Changing a minibinder against a Streptomyces beta/gamma crystallin domain

The target was the beta/gamma crystallin 'Greek key' domain-containing protein from Streptomyces jumonjinensis.

Target sequence: MALTGAAMAMTLTFTTPGTAEATPQTMSIGSGAEVVAIAYEHTLFQGDALYIYGDDCRGSSWEQPLDWFPDGWNDRISSVTVRRWCSVVLYEHGSRGGLSMHLGRNGDYTNLHWFNDLASSLNLVQH

Starting binder sequence: QLYKLQIIDEDQTIYVISSDASRLINKAKEMAKEDKDGIYLRLYEWDEEKGEWRVLRKFDSEKNQ

All structures and binding outcomes described here were computed predictions, not measurements.

The first variant carried R23N, in the binder's first helix, and all told it was predicted to bind more weakly than the starting design. The change replaced a long, positive side chain with a short, neutral one. Neither design could be placed on the target with confidence, so no contact explained the difference, and the starting design remained the current lead.

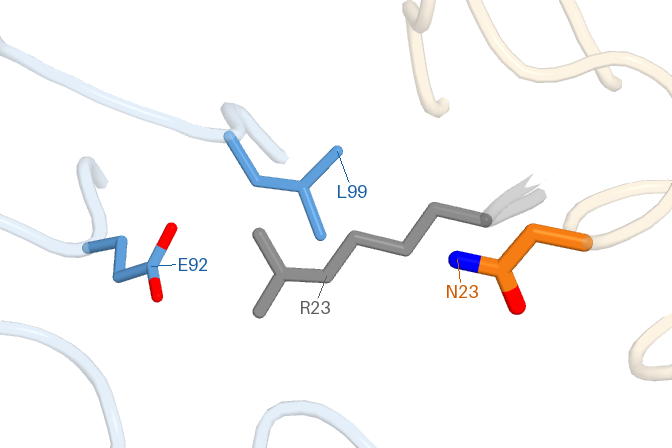
R23N near target E92 and L99, with the old side chain in gray, the new one in orange and the target's residues in blue. Throughout, dashed lines are the polar contacts of just the one model drawn; the discussion ignores those that don't recur across predictions.

In the I7V variant, predicted recognition of the target was poorer. Valine took one carbon off a hydrophobic side chain in the binder's first strand. The binding position was still uncertain, leaving the cause unknown.

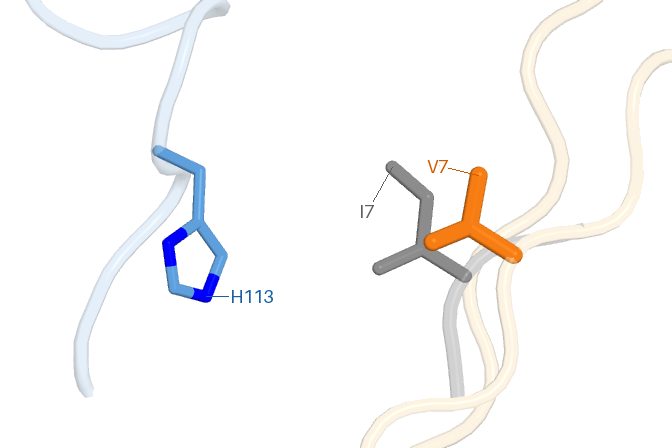
I7V beside target H113.

With I14M, predicted binding held steady. This swapped a branched side chain in the binder's second strand for a longer, more flexible one. No reliable arrangement emerged, and the change was not kept.

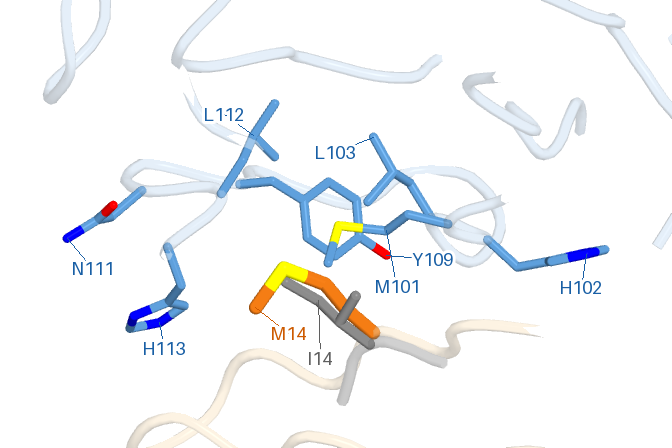
I14M among target residues including M101, L103, Y109 and L112.

Due to I14M and Y15P together, the modelled interaction was undermined. Proline removed an aromatic ring from the second strand and restricted its backbone. Since I14M alone had been neutral, the proline or the pairing probably carried the cost, though there were no trustworthy contacts to check.

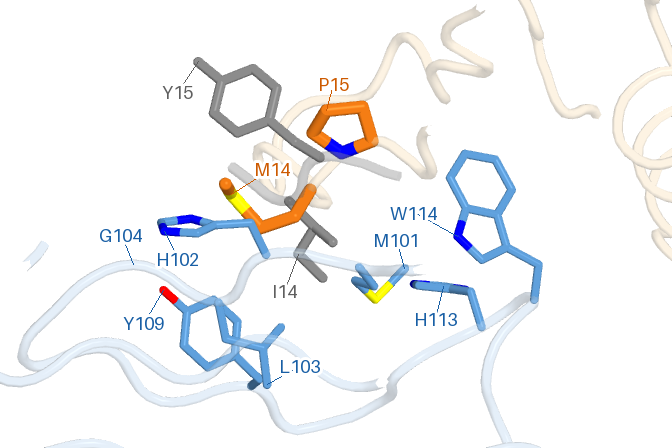
I14M and Y15P near target residues including M101, H102, L103 and Y109.

Under D35E, predicted affinity stayed about the same. The change lengthened an acidic side chain in a binder loop while preserving its charge. The binder still found no definite site, and the current lead stood.

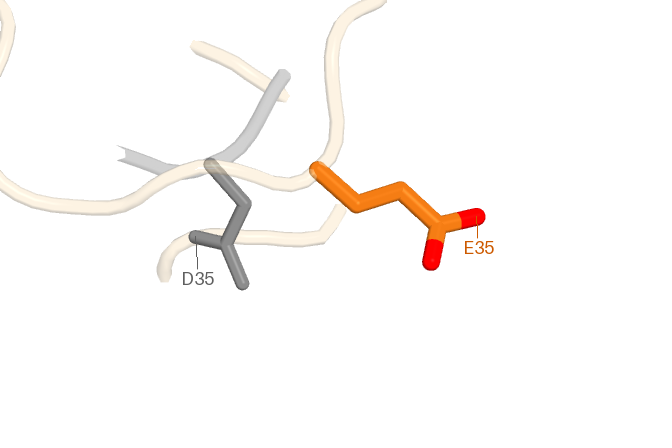
D35E, with no target residue close enough to draw.

Against the target, the R23H variant was predicted to perform worse than the current lead. Histidine, like asparagine, is shorter than arginine and mostly uncharged. Both losses suggested that length or charge mattered here, but the placement was again too uncertain to show why.

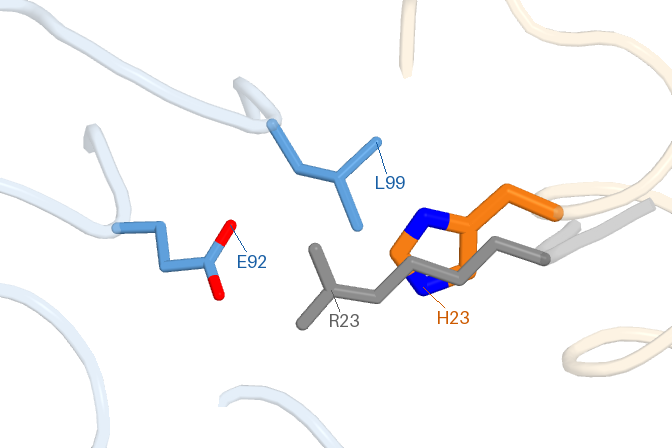
R23H near target E92 and L99.

All told, the variant combining T13V, Y15P and I39L was predicted to bind more strongly, and it became the current lead. For the first time, the binder settled into a credible position. Its P15 lay against target H102, and their backbones formed a hydrogen bond, which proline can accept but cannot donate. Binder V13, also in the second strand, made no lasting contact, and L39, in a loop, only grazed target H113. No one change could take the credit, especially as Y15P had been part of a losing pair earlier.

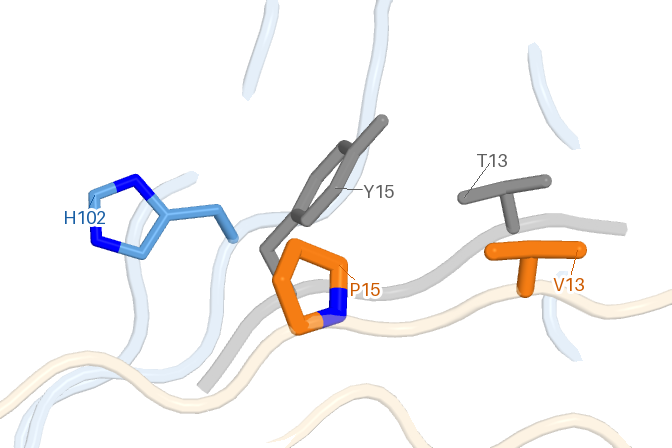
Y15P and T13V, shown with target H102.

In the D9E variant, predicted recognition was poorer. In the current lead, D9 on the binder's first strand had rested against target H113 and hydrogen-bonded to it. With glutamate, the binder no longer had a dependable placement. The charge was the same, so the extra carbon probably spoiled a close fit, and D9 stayed.

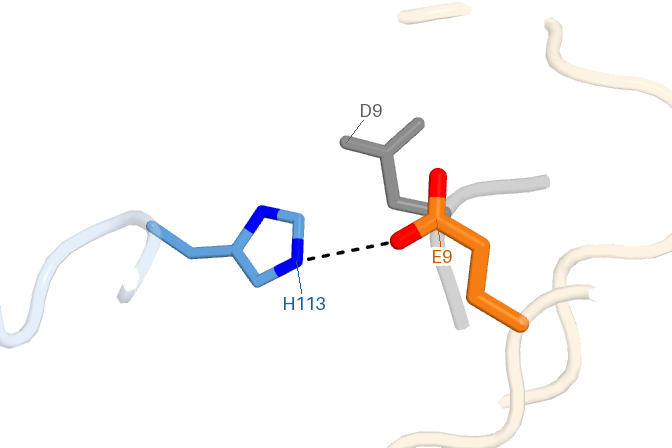
D9E beside target H113.

With Y44K and R54I, predicted binding improved, and both changes entered the current lead. Neither position, in the binder's third and fourth strands respectively, touched the target consistently before or after. Elsewhere, binder Q12 lost its hydrogen bonds to target T110, and the backbone of binder I17 lost one to target S100. The contacts did not explain the gain, which may have come through the binder's own fold.

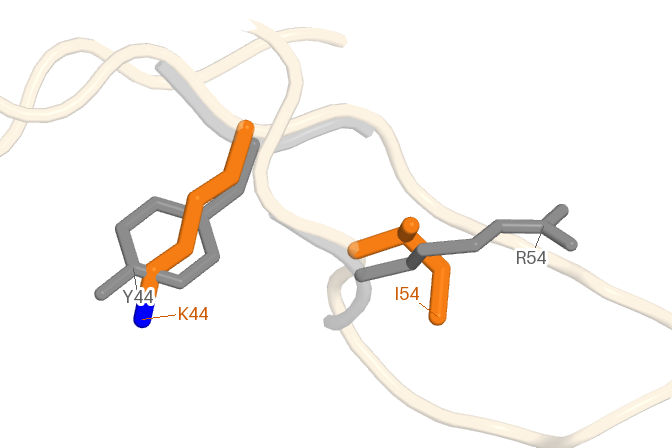
Y44K and R54I, with no target residue close enough to draw.

Due to Q12N and I17A, the modelled interaction was severely undermined. Both changes shortened side chains in the second strand. Binder Q12 had hydrogen-bonded to the backbone of target D108 and leaned on Y109. Binder I17 had still paired backbone to backbone with target S100 while its side chain met H102. The variant could not be positioned reliably and was dropped. Asparagine may have lacked the reach, or alanine the bulk, but the two effects could not be separated.

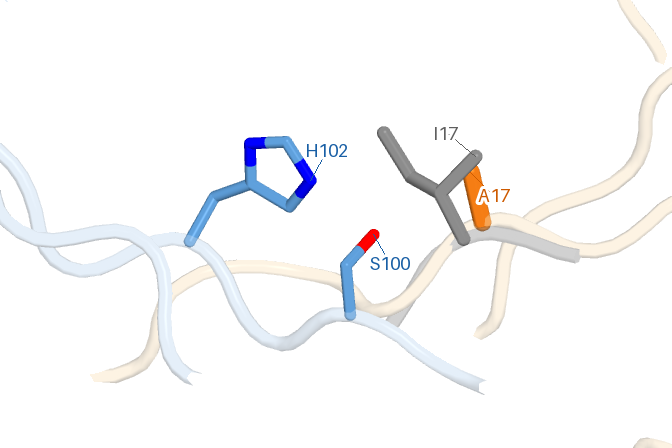
I17A near target S100 and H102, with the variant laid onto the earlier design's pose.

Under I14M, now made on the current lead, predicted affinity rose sharply, and the change was kept. Isoleucine had touched target M101 and Y109. Methionine held both and also reached L103 and L112, its flexible chain apparently filling a hydrophobic pocket more completely. Nearby, binder Q12 gave up its bond to the backbone of target D108, settled against that residue and regained hydrogen bonds to the backbone and side chain of T110. The same change had done nothing for the starting design, which suggested that it paid off only once the strand was seated.

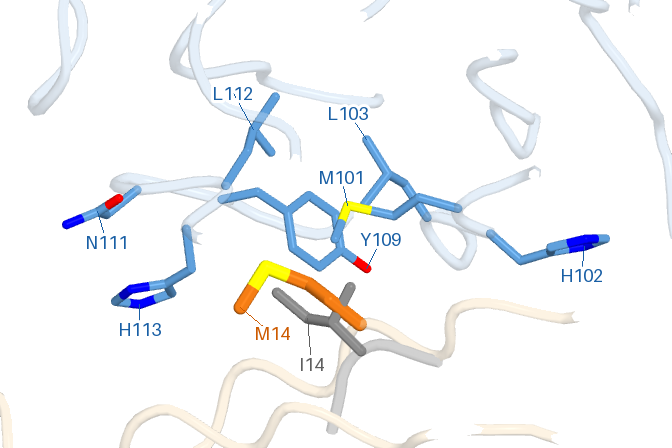
I14M among target residues including M101, L103, Y109 and L112.

Against the target, the variant with M14S, R23H and L24K was predicted to perform far worse than the current lead. Binder M14 had occupied the hydrophobic pocket. On the binder's first helix, R23 had formed a salt bridge with target E92 and lain against L99, while L24 had met W114. The variant had no well-defined position. Each change offered a plausible cause: serine was small and polar for the pocket, histidine was a poor partner for an acid, and lysine put a charge where a nonpolar contact had been.

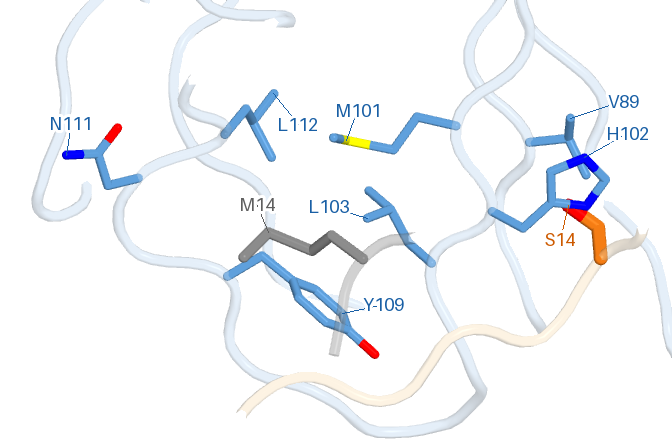
M14S near target residues including M101, L103, Y109 and L112, with the variant laid onto the earlier design's pose.

All told, the R42Y and D60K variant was predicted to bind no differently, and it was not adopted. Position 42, in the binder's third strand, and position 60, in a loop, made no persistent contact with the target in either form. That probably explained why even a charge reversal was tolerated.

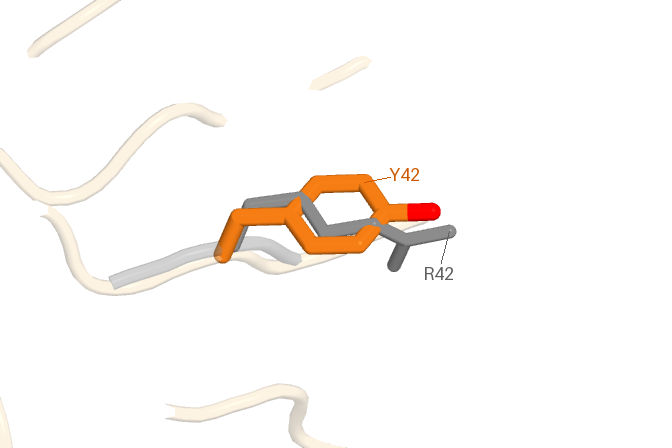
R42Y, with no target residue close enough to draw.

In the D9E and D60K variant, predicted recognition was much poorer. Binder E9 kept a hydrogen bond to target H113 but no longer nestled against it, and binder D37 lost its contact with that histidine too. Binder Q12 regained its bond to the backbone of target D108, while K60 stayed clear of the interface. Since D60K had been in a neutral pair and D9E had lost alone, glutamate was the likelier cause. A hydrogen bond without the snug fit seemed insufficient.

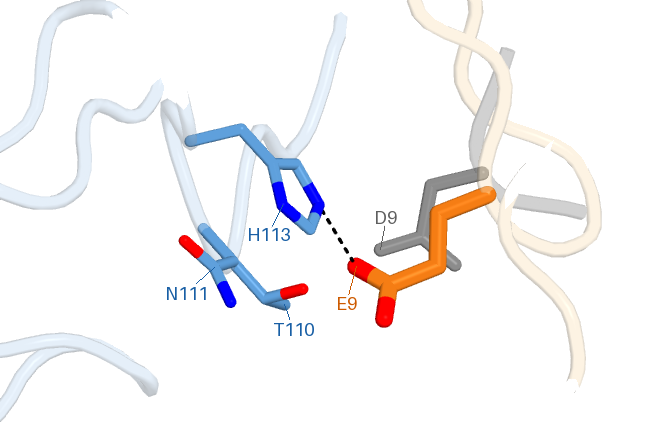
D9E near target T110, N111 and H113.

With K4Q and I8V, predicted binding held steady, and the current lead was unchanged. Both positions lay in the binder's first strand, and neither engaged the target consistently before or after. Removing a charge and trimming a side chain there seemed to matter little.

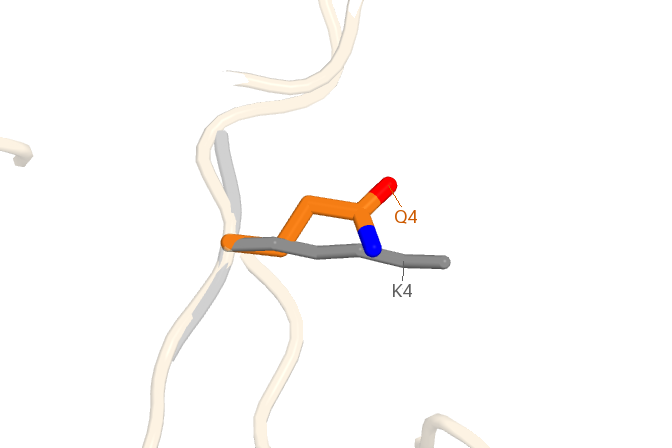
K4Q, with no target residue close enough to draw.

Due to M14F, the modelled interaction was greatly undermined. Phenylalanine kept methionine's contacts with target M101, L103, Y109 and L112 and added N111 and H113, but its surroundings shifted. Binder Q12 stopped resting on target D108 and traded its bond to the T110 backbone for one to the D108 backbone, while binder D37 lost touch with target H113. The rigid ring may have been too bulky to fit without disturbing its neighbors. Touching more residues did not make a better design, and M14 stayed.

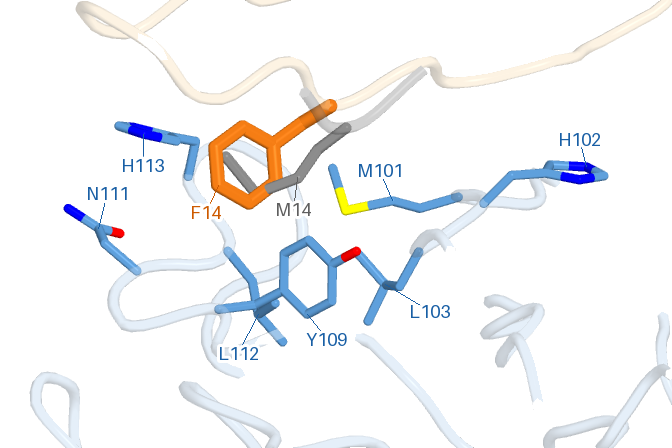
M14F among target residues including M101, L103, Y109, N111, L112 and H113.

Under I8V, D9E and K58E, predicted affinity fell steeply. Binder I8 and K58, the latter in the fourth strand, had made no regular target contact, whereas D9 had held target H113. The variant's placement became uncertain. The earlier losses with D9E pointed to that change again, although the charge reversal at position 58 was never tested alone.

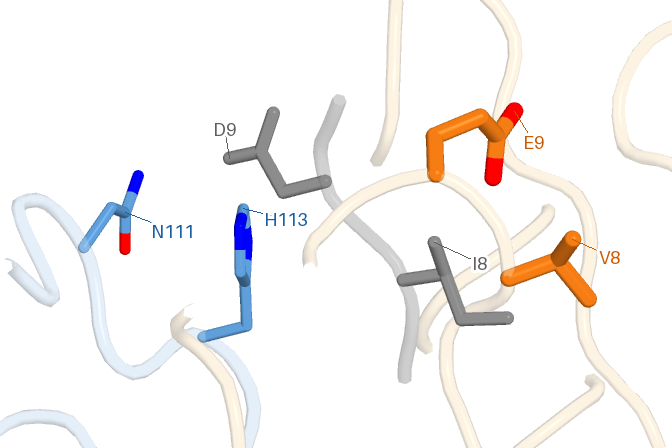
D9E and I8V near target N111 and H113, with the variant laid onto the earlier design's pose.

Against the target, the variant with D9Y, D37N and L39V was predicted to perform far worse than the current lead. All three binder positions had rested against target H113. Y9 still did, but without aspartate's hydrogen bond. In the binder's loop, N37 only brushed target N111 and H113, while V39 stayed in contact with H113. Losing the hydrogen bond and the acidic groups around the histidine was a plausible cause, though the changes were not separated.

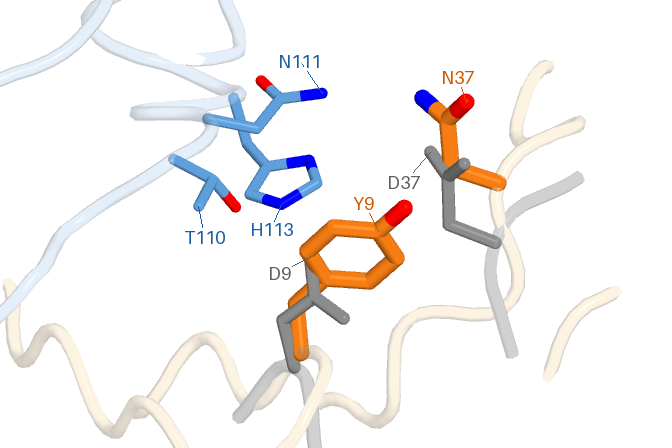
D9Y and D37N near target T110, N111 and H113.

The best design overall was therefore the one carrying T13V, I14M, Y15P, I39L, Y44K and R54I. It was predicted to bind far better than the starting design, with a confidently modelled interface.

Final binder sequence: QLYKLQIIDEDQVMPVISSDASRLINKAKEMAKEDKDGLYLRLKEWDEEKGEWIVLRKFDSEKNQ

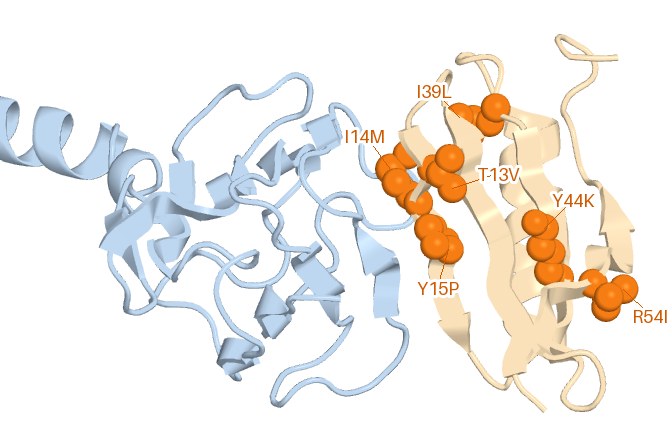
The whole final complex, with the target in pale blue, the binder in pale orange and the side chains that differ from the start as orange spheres.

For this target, the predictions favored a binder strand running along target S100 to H102, held by backbone hydrogen bonds from binder I17 and P15. From that strand, position 14 did best with a flexible hydrophobic side chain reaching target M101, L103, Y109 and L112. Methionine outperformed both isoleucine and phenylalanine once the binder was seated. Binder Q12 added hydrogen bonds to target T110, and V16 met target L99, M101, W114 and F115.

Around the strand, the predictions favored a short acid, binder D9, at target H113, supported by I7, D37 and L39, and a long positive side chain, binder R23, at target E92. Target W114 was covered by binder L5, I7, L24, K27 and M31, a largely nonpolar group whose individual roles were not established. The changes to avoid, by these predictions, were a longer side chain at binder position 9, a bulky ring at 14 and a shorter, neutral residue at 23. Shortening positions 12 and 17, serine at 14 and lysine at 24 also looked unfavorable, though they were tested only in combinations.